Substitutions in a minibinder against ribonuclease VapC

The target is ribonuclease VapC from Acidobacteriota.

Target sequence: MSVLEPEAPDFLDTNILVYAWDSGSPAKQRVARELLTRAIAGEMMISAQVLGEFTATLLHKLRPQVAAQEVKLLLGVLEPIRRVATDAATVRRALDAHLEYGLHFYDGMIVAAAELGGCRRIFSEDLNAGQSYFGVTVENPFRA

Starting binder sequence: EFDKKLEDILKEYGGKDNKDLKRIFKMLMDMFEDSEPDLDKKKIFKAQKRLLKAIKKILKELKK

Predicted complex (target, then binder):
């Protein structure tokens, strides 16, 4: 019988966070909110890139758009989520991901951050589900 | 309960007229209201505790 491993964290890509606040897809919102609950409980990590992309999406793409003051409060809600601290070494690693796997640079940045944080898995709708990058597996939580 | 604690925070920080804060608190209440049976109650409570602490912290900073 398998034992649940006390484990490497999971990494949340931006689209998961956006679905948690976007009422346009209720089924995806429910799944995203479950993941957000686990992230706030300490099971997952994000990076500054994820927060920046979340912010830009709420400010510019979501309808209705979210005002900057409200986005600041939402970022406060996300404060308990564990962070991967990224820097120039992360950028160089993203280039390694681009070279080895053909990822677009900013997807390589997500992968590099997840690797740096010691994550075993990235939850993402946009990255290729089932693929492994530097030992980090992508899972699409909305599949079906 | 979490909803009651959020309402108390809203009263304490004078946020009764703060439209953005009310909308965020409603989203948070809705987030936990739809909990599925397969989500661990212990994780929900841990998340709620962490959220309340974070919310109080950011509101104190914004009030100054």
């Amino acid at each position: 019988m398998s034992v649940l491993e006390p484990e490497a964290p999971d990494f949340l890509d931006t689209n998961i966070l956006v679905y948690a606040w976007d009422s346009g897809s209720p089924a995806k919102q429910r799944v995203a909110r479950e993941l957000l609950t686990r992230a706030i409980a300490g099971e997952m990590m994000i990076s500054a890139q994820v927060l920046g992309e979340f912010t830009a999406t709420l400010l510019h793409k979501l309808r209705p758009q979210v005002a900057a003051q409200e986005v600041k409060l939402l970022l406060g809600v996300l404060e308990p989520i564990r962070r991967v601290a990224t820097d120039a070494a992360t950028v160089r690693r993203a280039l390694d991901a681009h070279l080895e796997y053909g990822l677009h640079f900013y997807d390589g940045m997500i992968v590099a951050a997840a690797e740096l944080g010691g994550c075993r898995r990235i939850f993402s709708e946009d990255l290729n589900a089932g693929q492994s990058y530097f030992g980090v597996t992508v899972e699409n939580p909305f599949r079906a | 309960e979490f909803d009651k604690k959020l309402e108390d925070i809203l009263k304490e920080y004078g946020g009764k007229d703060n439209k953005d804060l009310k909308r965020i608190f409603k989203m948070l209440m809705d987030m936990f209201e739809d909990s599925e049976p397969d989500l661990d109650k212990k994780k929900i409570f841990k998340a709620q505790k962490r959220l309340l602490k974070a919310i109080k912290k950011i509101l104190k900073e914004l009030k100054k």

All structures and changes in binding described here are computed predictions, not measurements.

The first design changes the binder's M to Y at position 31 and K to Y at position 46. Here predicted binding falls sharply. In the parent, the best design so far, M31 lies against target R33 and L36, and K46 hydrogen-bonds to the backbone of target A41. Rigid rings may fit poorly in place of these flexible chains, but the variant has no reliable pose to show it.

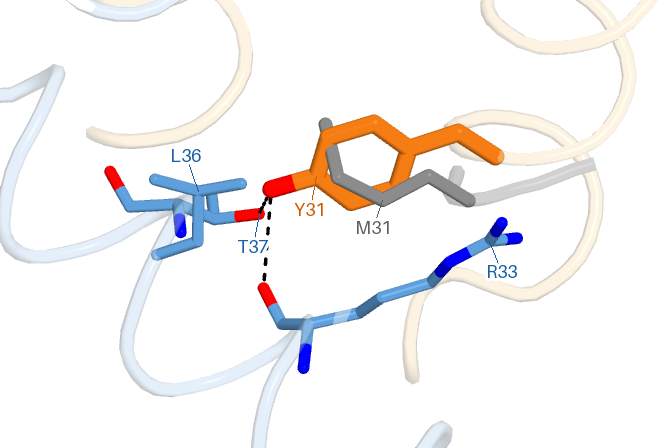
M to Y at position 31 near target R33, L36 and T37, with the old side chain gray, the new one orange and target residues blue. Each close-up shows one of several predicted models, with close polar atoms joined by dashes; the text goes by what most predictions agree on, which may be fewer bonds.

The variant with L to K at position 21 is predicted to bind much like the parent. The leucine only grazes target L73, whereas the lysine forms a salt bridge with target E70. Other contacts come and go, and the new charge pair brings no net benefit.

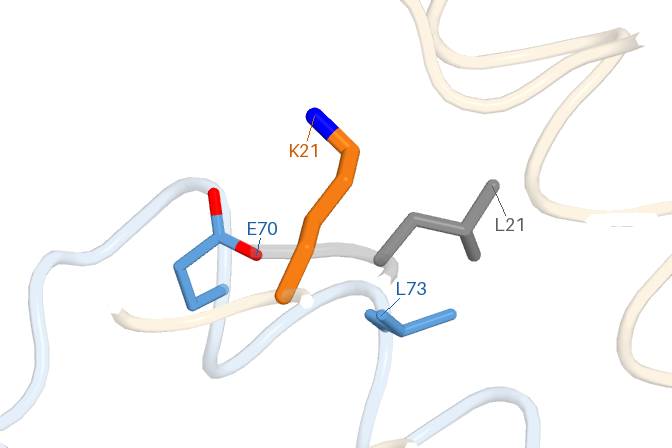
L to K at position 21, with target E70 and L73.

For A to L at position 47 with A to R at position 54, the modelled interface binds worse. Binder A47 nestles against target T37, I40 and A41; leucine loses T37. Position 54 trades target P80 for E79, and binder R23 loses its salt bridge to target E70. Either larger side chain may disturb the seating of the helices.

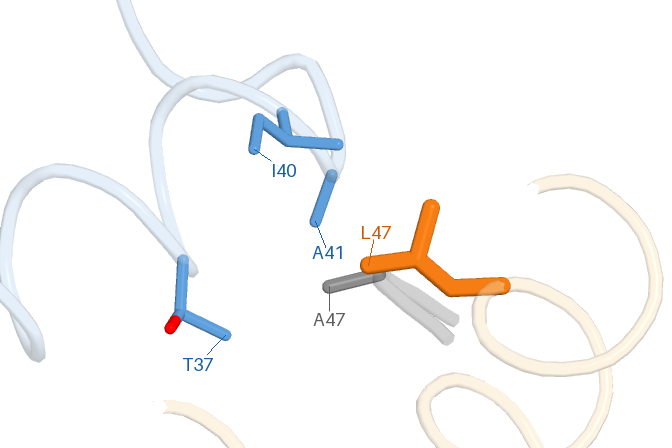
A to L at position 47, with target T37, I40 and A41.

With I to R at position 24 and R to Y at position 50, predicted engagement is far worse, and no dependable pose emerges. The parent's I24 touches target E70, L73 and L74, while its R50 hydrogen-bonds to the backbone of target I40. A charge among the leucines could be costly, as could the ring at 50.

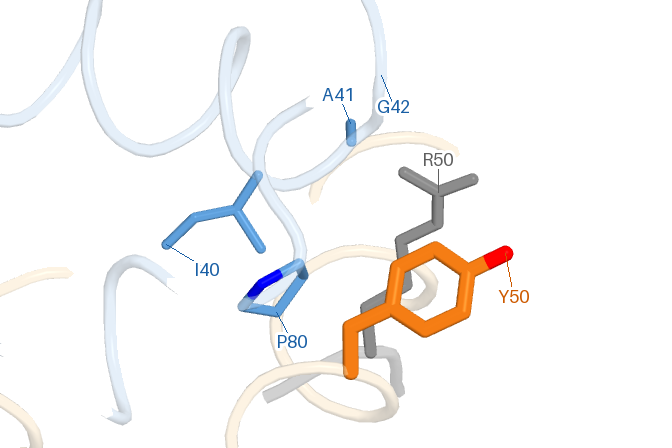
R to Y at position 50, with target I40, A41, G42 and P80.

The next design has R to Q at position 23 and L to R at position 28. Here predicted binding drops steeply, leaving the pose uncertain. Glutamine cannot keep the salt bridge to target E70, and arginine brings charge where leucine meets the nonpolar target V77. Either could account for the loss.

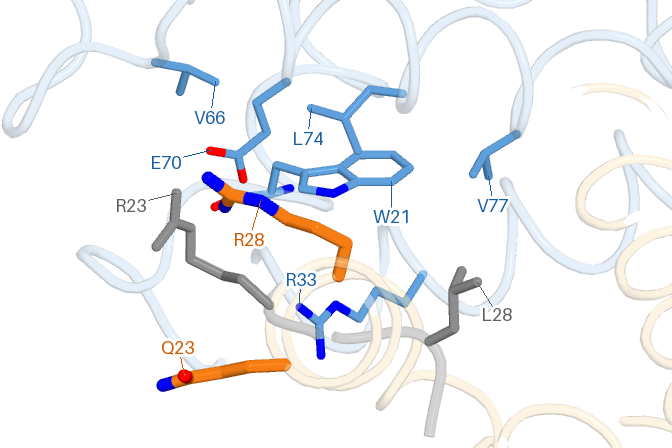
R to Q at position 23 and L to R at position 28, laid onto the parent's pose near target W21, E70, L74 and V77.

The variant with E to Q at position 36 and A to N at position 47 is a far weaker predicted binder, with no trustworthy pose. It gives up the charge that pairs with target R30 and puts a larger, polar group where alanine meets target T37, I40 and A41. The two effects cannot be separated.

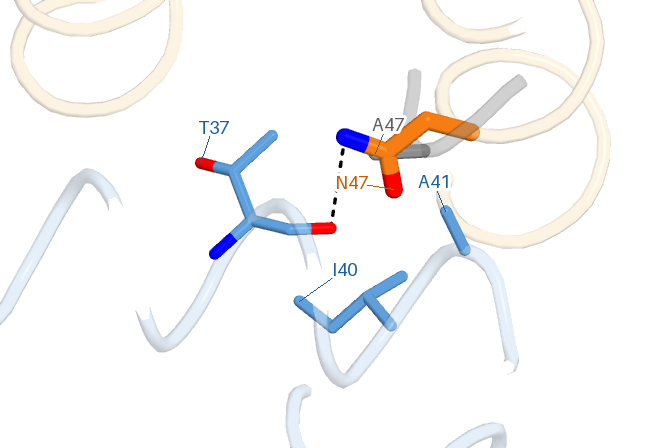
A to N at position 47, with target T37, I40 and A41.

For K to V at position 46 with A to Y at position 47, the computed interface binds much worse. Valine lacks the lysine's hydrogen bond and scarcely reaches target A41. Tyrosine keeps target T37 and I40 but loses A41, suggesting that the ring is too large to sit where alanine does.

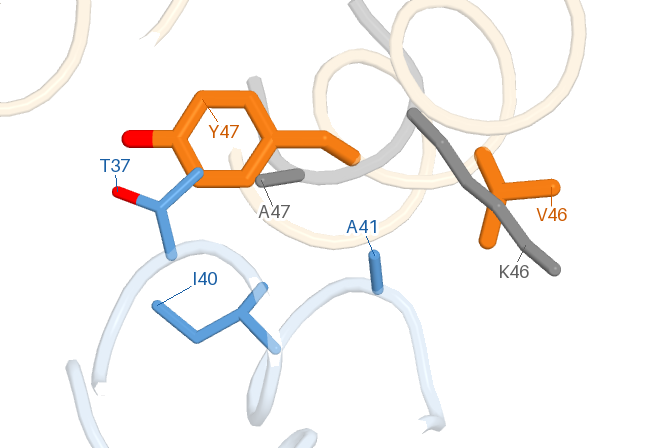
K to V at position 46 and A to Y at position 47, with target T37, I40 and A41.

With K to T at position 43, predicted engagement is far better, and this design becomes the parent. The lysine forms a salt bridge with target E43 but also lies near the like charge of target R38. Threonine rests against R38 without that repulsion. Binder D34 also gains a salt bridge to target R33, and binder S35 a hydrogen bond to target T37. Together these changes appear to outweigh the lost charge pair.

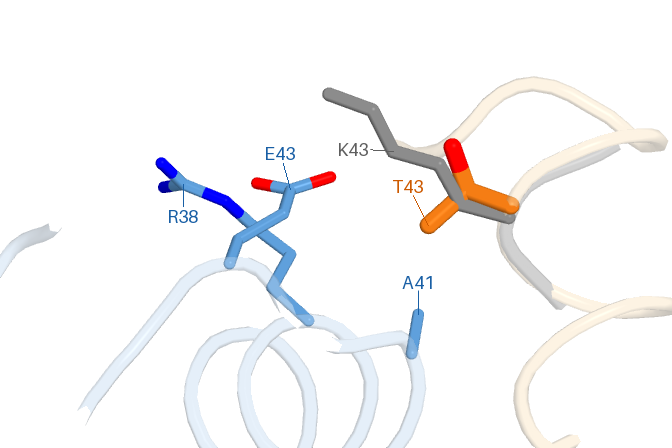
K to T at position 43, with target R38, A41 and E43.

A to L at position 47 is now combined with R to F at position 50. Here predicted binding falls sharply, and no pose is reliable. Both parent residues contact target I40 and A41. Leucine may crowd that surface, while phenylalanine cannot make the arginine's hydrogen bonds to the backbone of target I40 and P80.

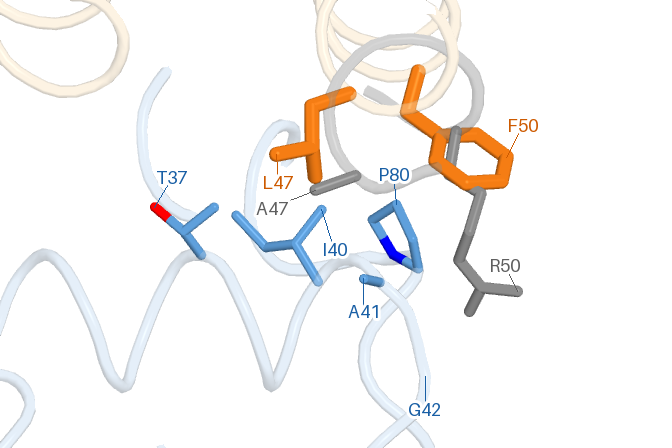
A to L at position 47 and R to F at position 50, with target T37, I40, A41 and P80.

The variant with D to K at position 38 is about equal to the parent in predicted binding. This loop residue touches target E34 before and after. Reversing its charge removes a like-charge pairing but creates no salt bridge, so charge seems to matter little here.

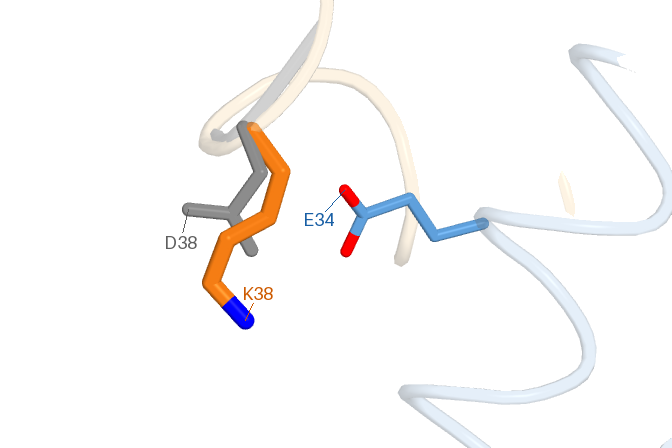
D to K at position 38, with target E34.

For M to F at position 27, the modelled interface binds better, and the substitution is carried forward. Methionine touches only target W21, whereas phenylalanine also reaches A20, R33, L36 and L74. The broad ring probably fills a largely nonpolar hollow that methionine leaves partly empty.

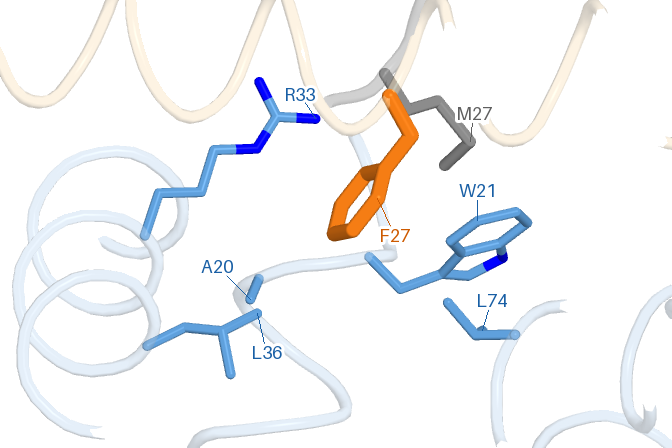
M to F at position 27, with target A20, W21, R33, L36 and L74.

With I to V at position 24, predicted engagement is about as good as the parent's. The shorter side chain loses target W21 and E70, keeps L74 and V77, and gains L73. Either branched, nonpolar residue seems to serve this patch.

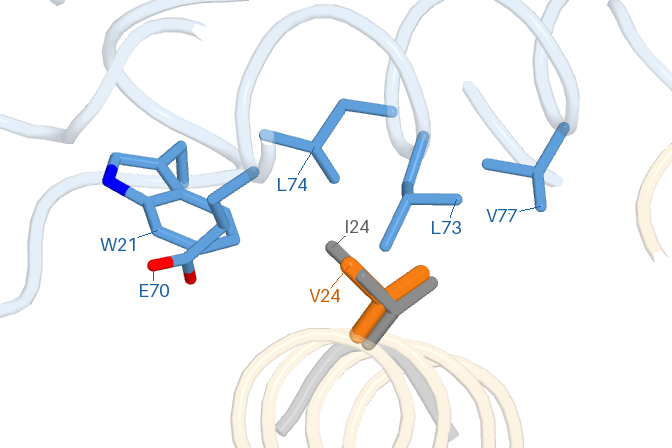
I to V at position 24, with target W21, E70, L73, L74 and V77.

The next substitution is L to K at position 39. Here predicted binding declines. The leucine reaches from the binder's loop to target E34, T37 and R38, but lysine holds no lasting contact, and binder D34 loses its salt bridge to target R33. The leucine likely anchors the loop, a role ill suited to a positive charge near R38.

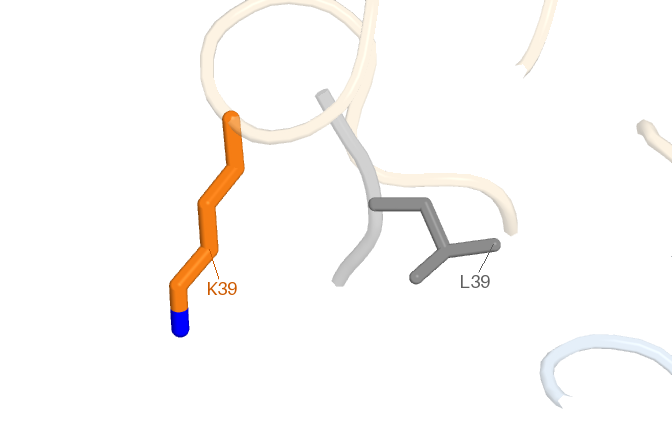
L to K at position 39, with the parent laid onto the new pose and no target residue close enough to draw.

The variant with N to Y at position 18 and R to N at position 50 is a stronger predicted binder and becomes the parent. Position 18 has no persistent target contact in either form. In this parent R50 lies against target I40, A41 and P80; asparagine keeps P80 and hydrogen-bonds to the I40 backbone. Binder D17 also gains a hydrogen bond to target Q69. A compact donor plausibly suits position 50, but neither substitution is tested alone.

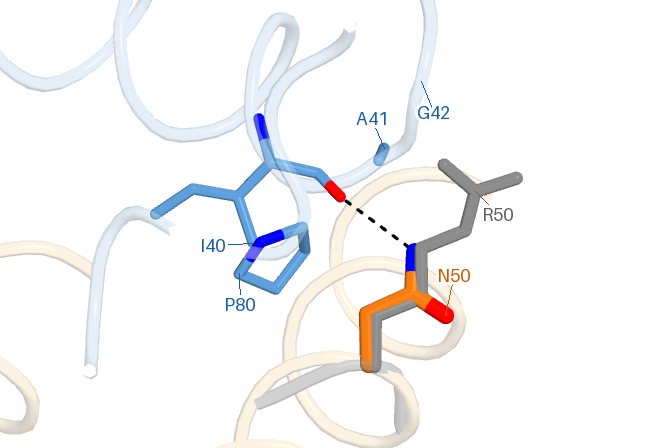
R to N at position 50, with target I40, A41, G42 and P80.

For D to N at position 20 with D to V at position 38, the computed interface binds about the same. Asparagine stays against target E70 and adds L73, while valine touches target E34. Removing both like-charge pairings gives no gain, perhaps because water already screens them.

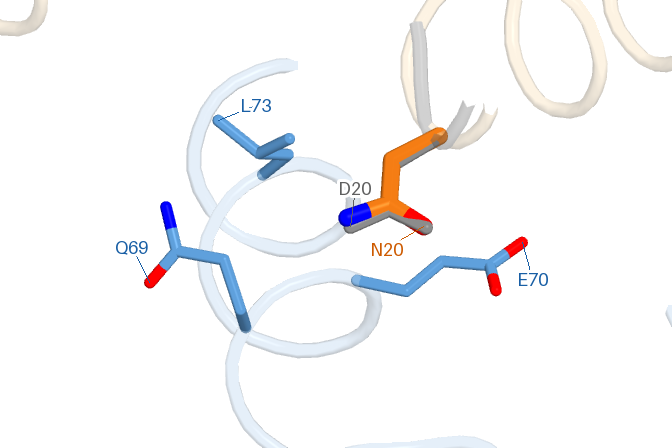
D to N at position 20, with target Q69, E70 and L73.

With K to T at position 57, predicted engagement matches the parent's. The lysine's salt bridge to target E79 disappears, and threonine makes no stable contact in its place. That bridge appears dispensable.

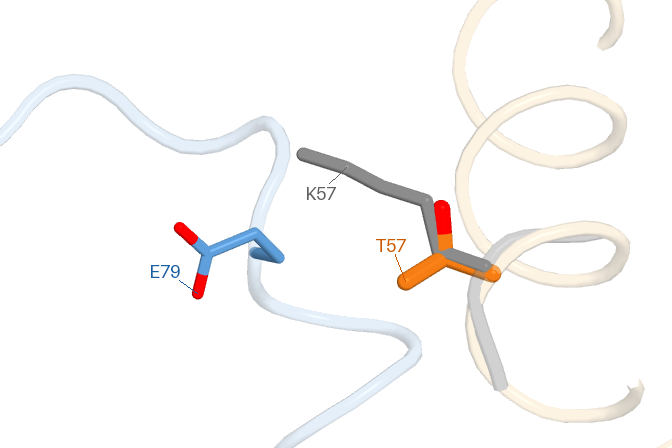
K to T at position 57, with target E79.

Another design has F to A at position 32 and K to W at position 46. Here predicted binding holds steady. Alanine gives up the phenylalanine's contact with target T37, while tryptophan meets target A41 as lysine does. Both sites seem tolerant, although opposing effects could cancel.

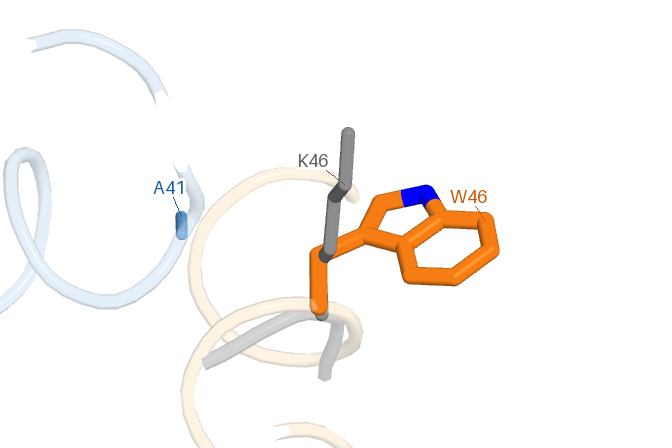
K to W at position 46, with target A41.

The variant with K to L at position 46 and A to G at position 47 shows little difference from the parent in predicted binding. Leucine keeps the contact with target A41, while glycine loses target T37 and only brushes I40 and A41. Position 47 seems to tolerate shrinking better than growth.

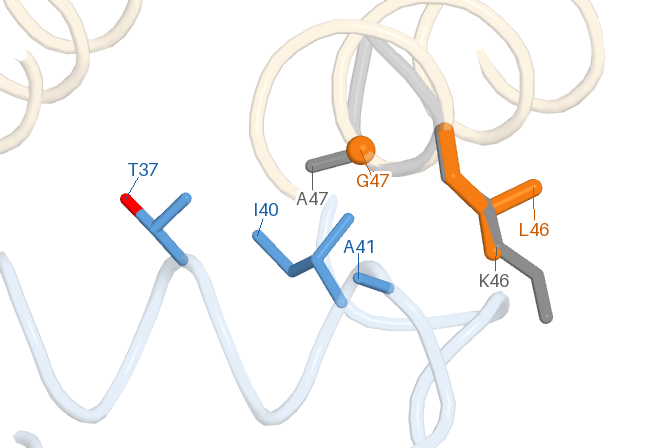
K to L at position 46 and A to G at position 47, with target T37, I40 and A41.

The best design carries N to Y at position 18, M to F at position 27, K to T at position 43 and R to N at position 50. It is predicted to bind far better than the starting binder, with a confidently modelled interface.

Final binder sequence: EFDKKLEDILKEYGGKDYKDLKRIFKFLMDMFEDSEPDLDKKTIFKAQKNLLKAIKKILKELKK

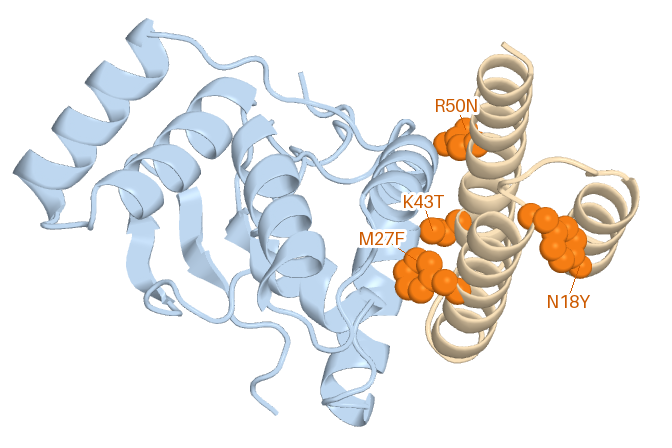
The final complex, with the target pale blue, the binder pale orange and side chains that differ from the start as orange spheres.

Against this target, the predictions favor a nonpolar core: phenylalanine at binder position 27 beside target W21, L36 and L74, isoleucine or valine at 24, and leucine at 39 in the loop. Binder L28, M31 and L51 extend that surface over target I40 and V77. Along the target stretch from T37 to A41, they favor compact side chains: threonine at 43, alanine or glycine at 47, and probably asparagine at 50 to bond with the backbone. Binder R23 and D34 supply salt bridges, though their worth is not isolated, and charge at 20, 21, 38 and 57 appears to matter little.

The predictions disfavor lysine at 39 or 43, both near target R38. Larger residues at 47, aromatic rings at 31 or 50, and arginine at 24, 28 or 54 also look best avoided, with the caution that each appears only alongside a second substitution.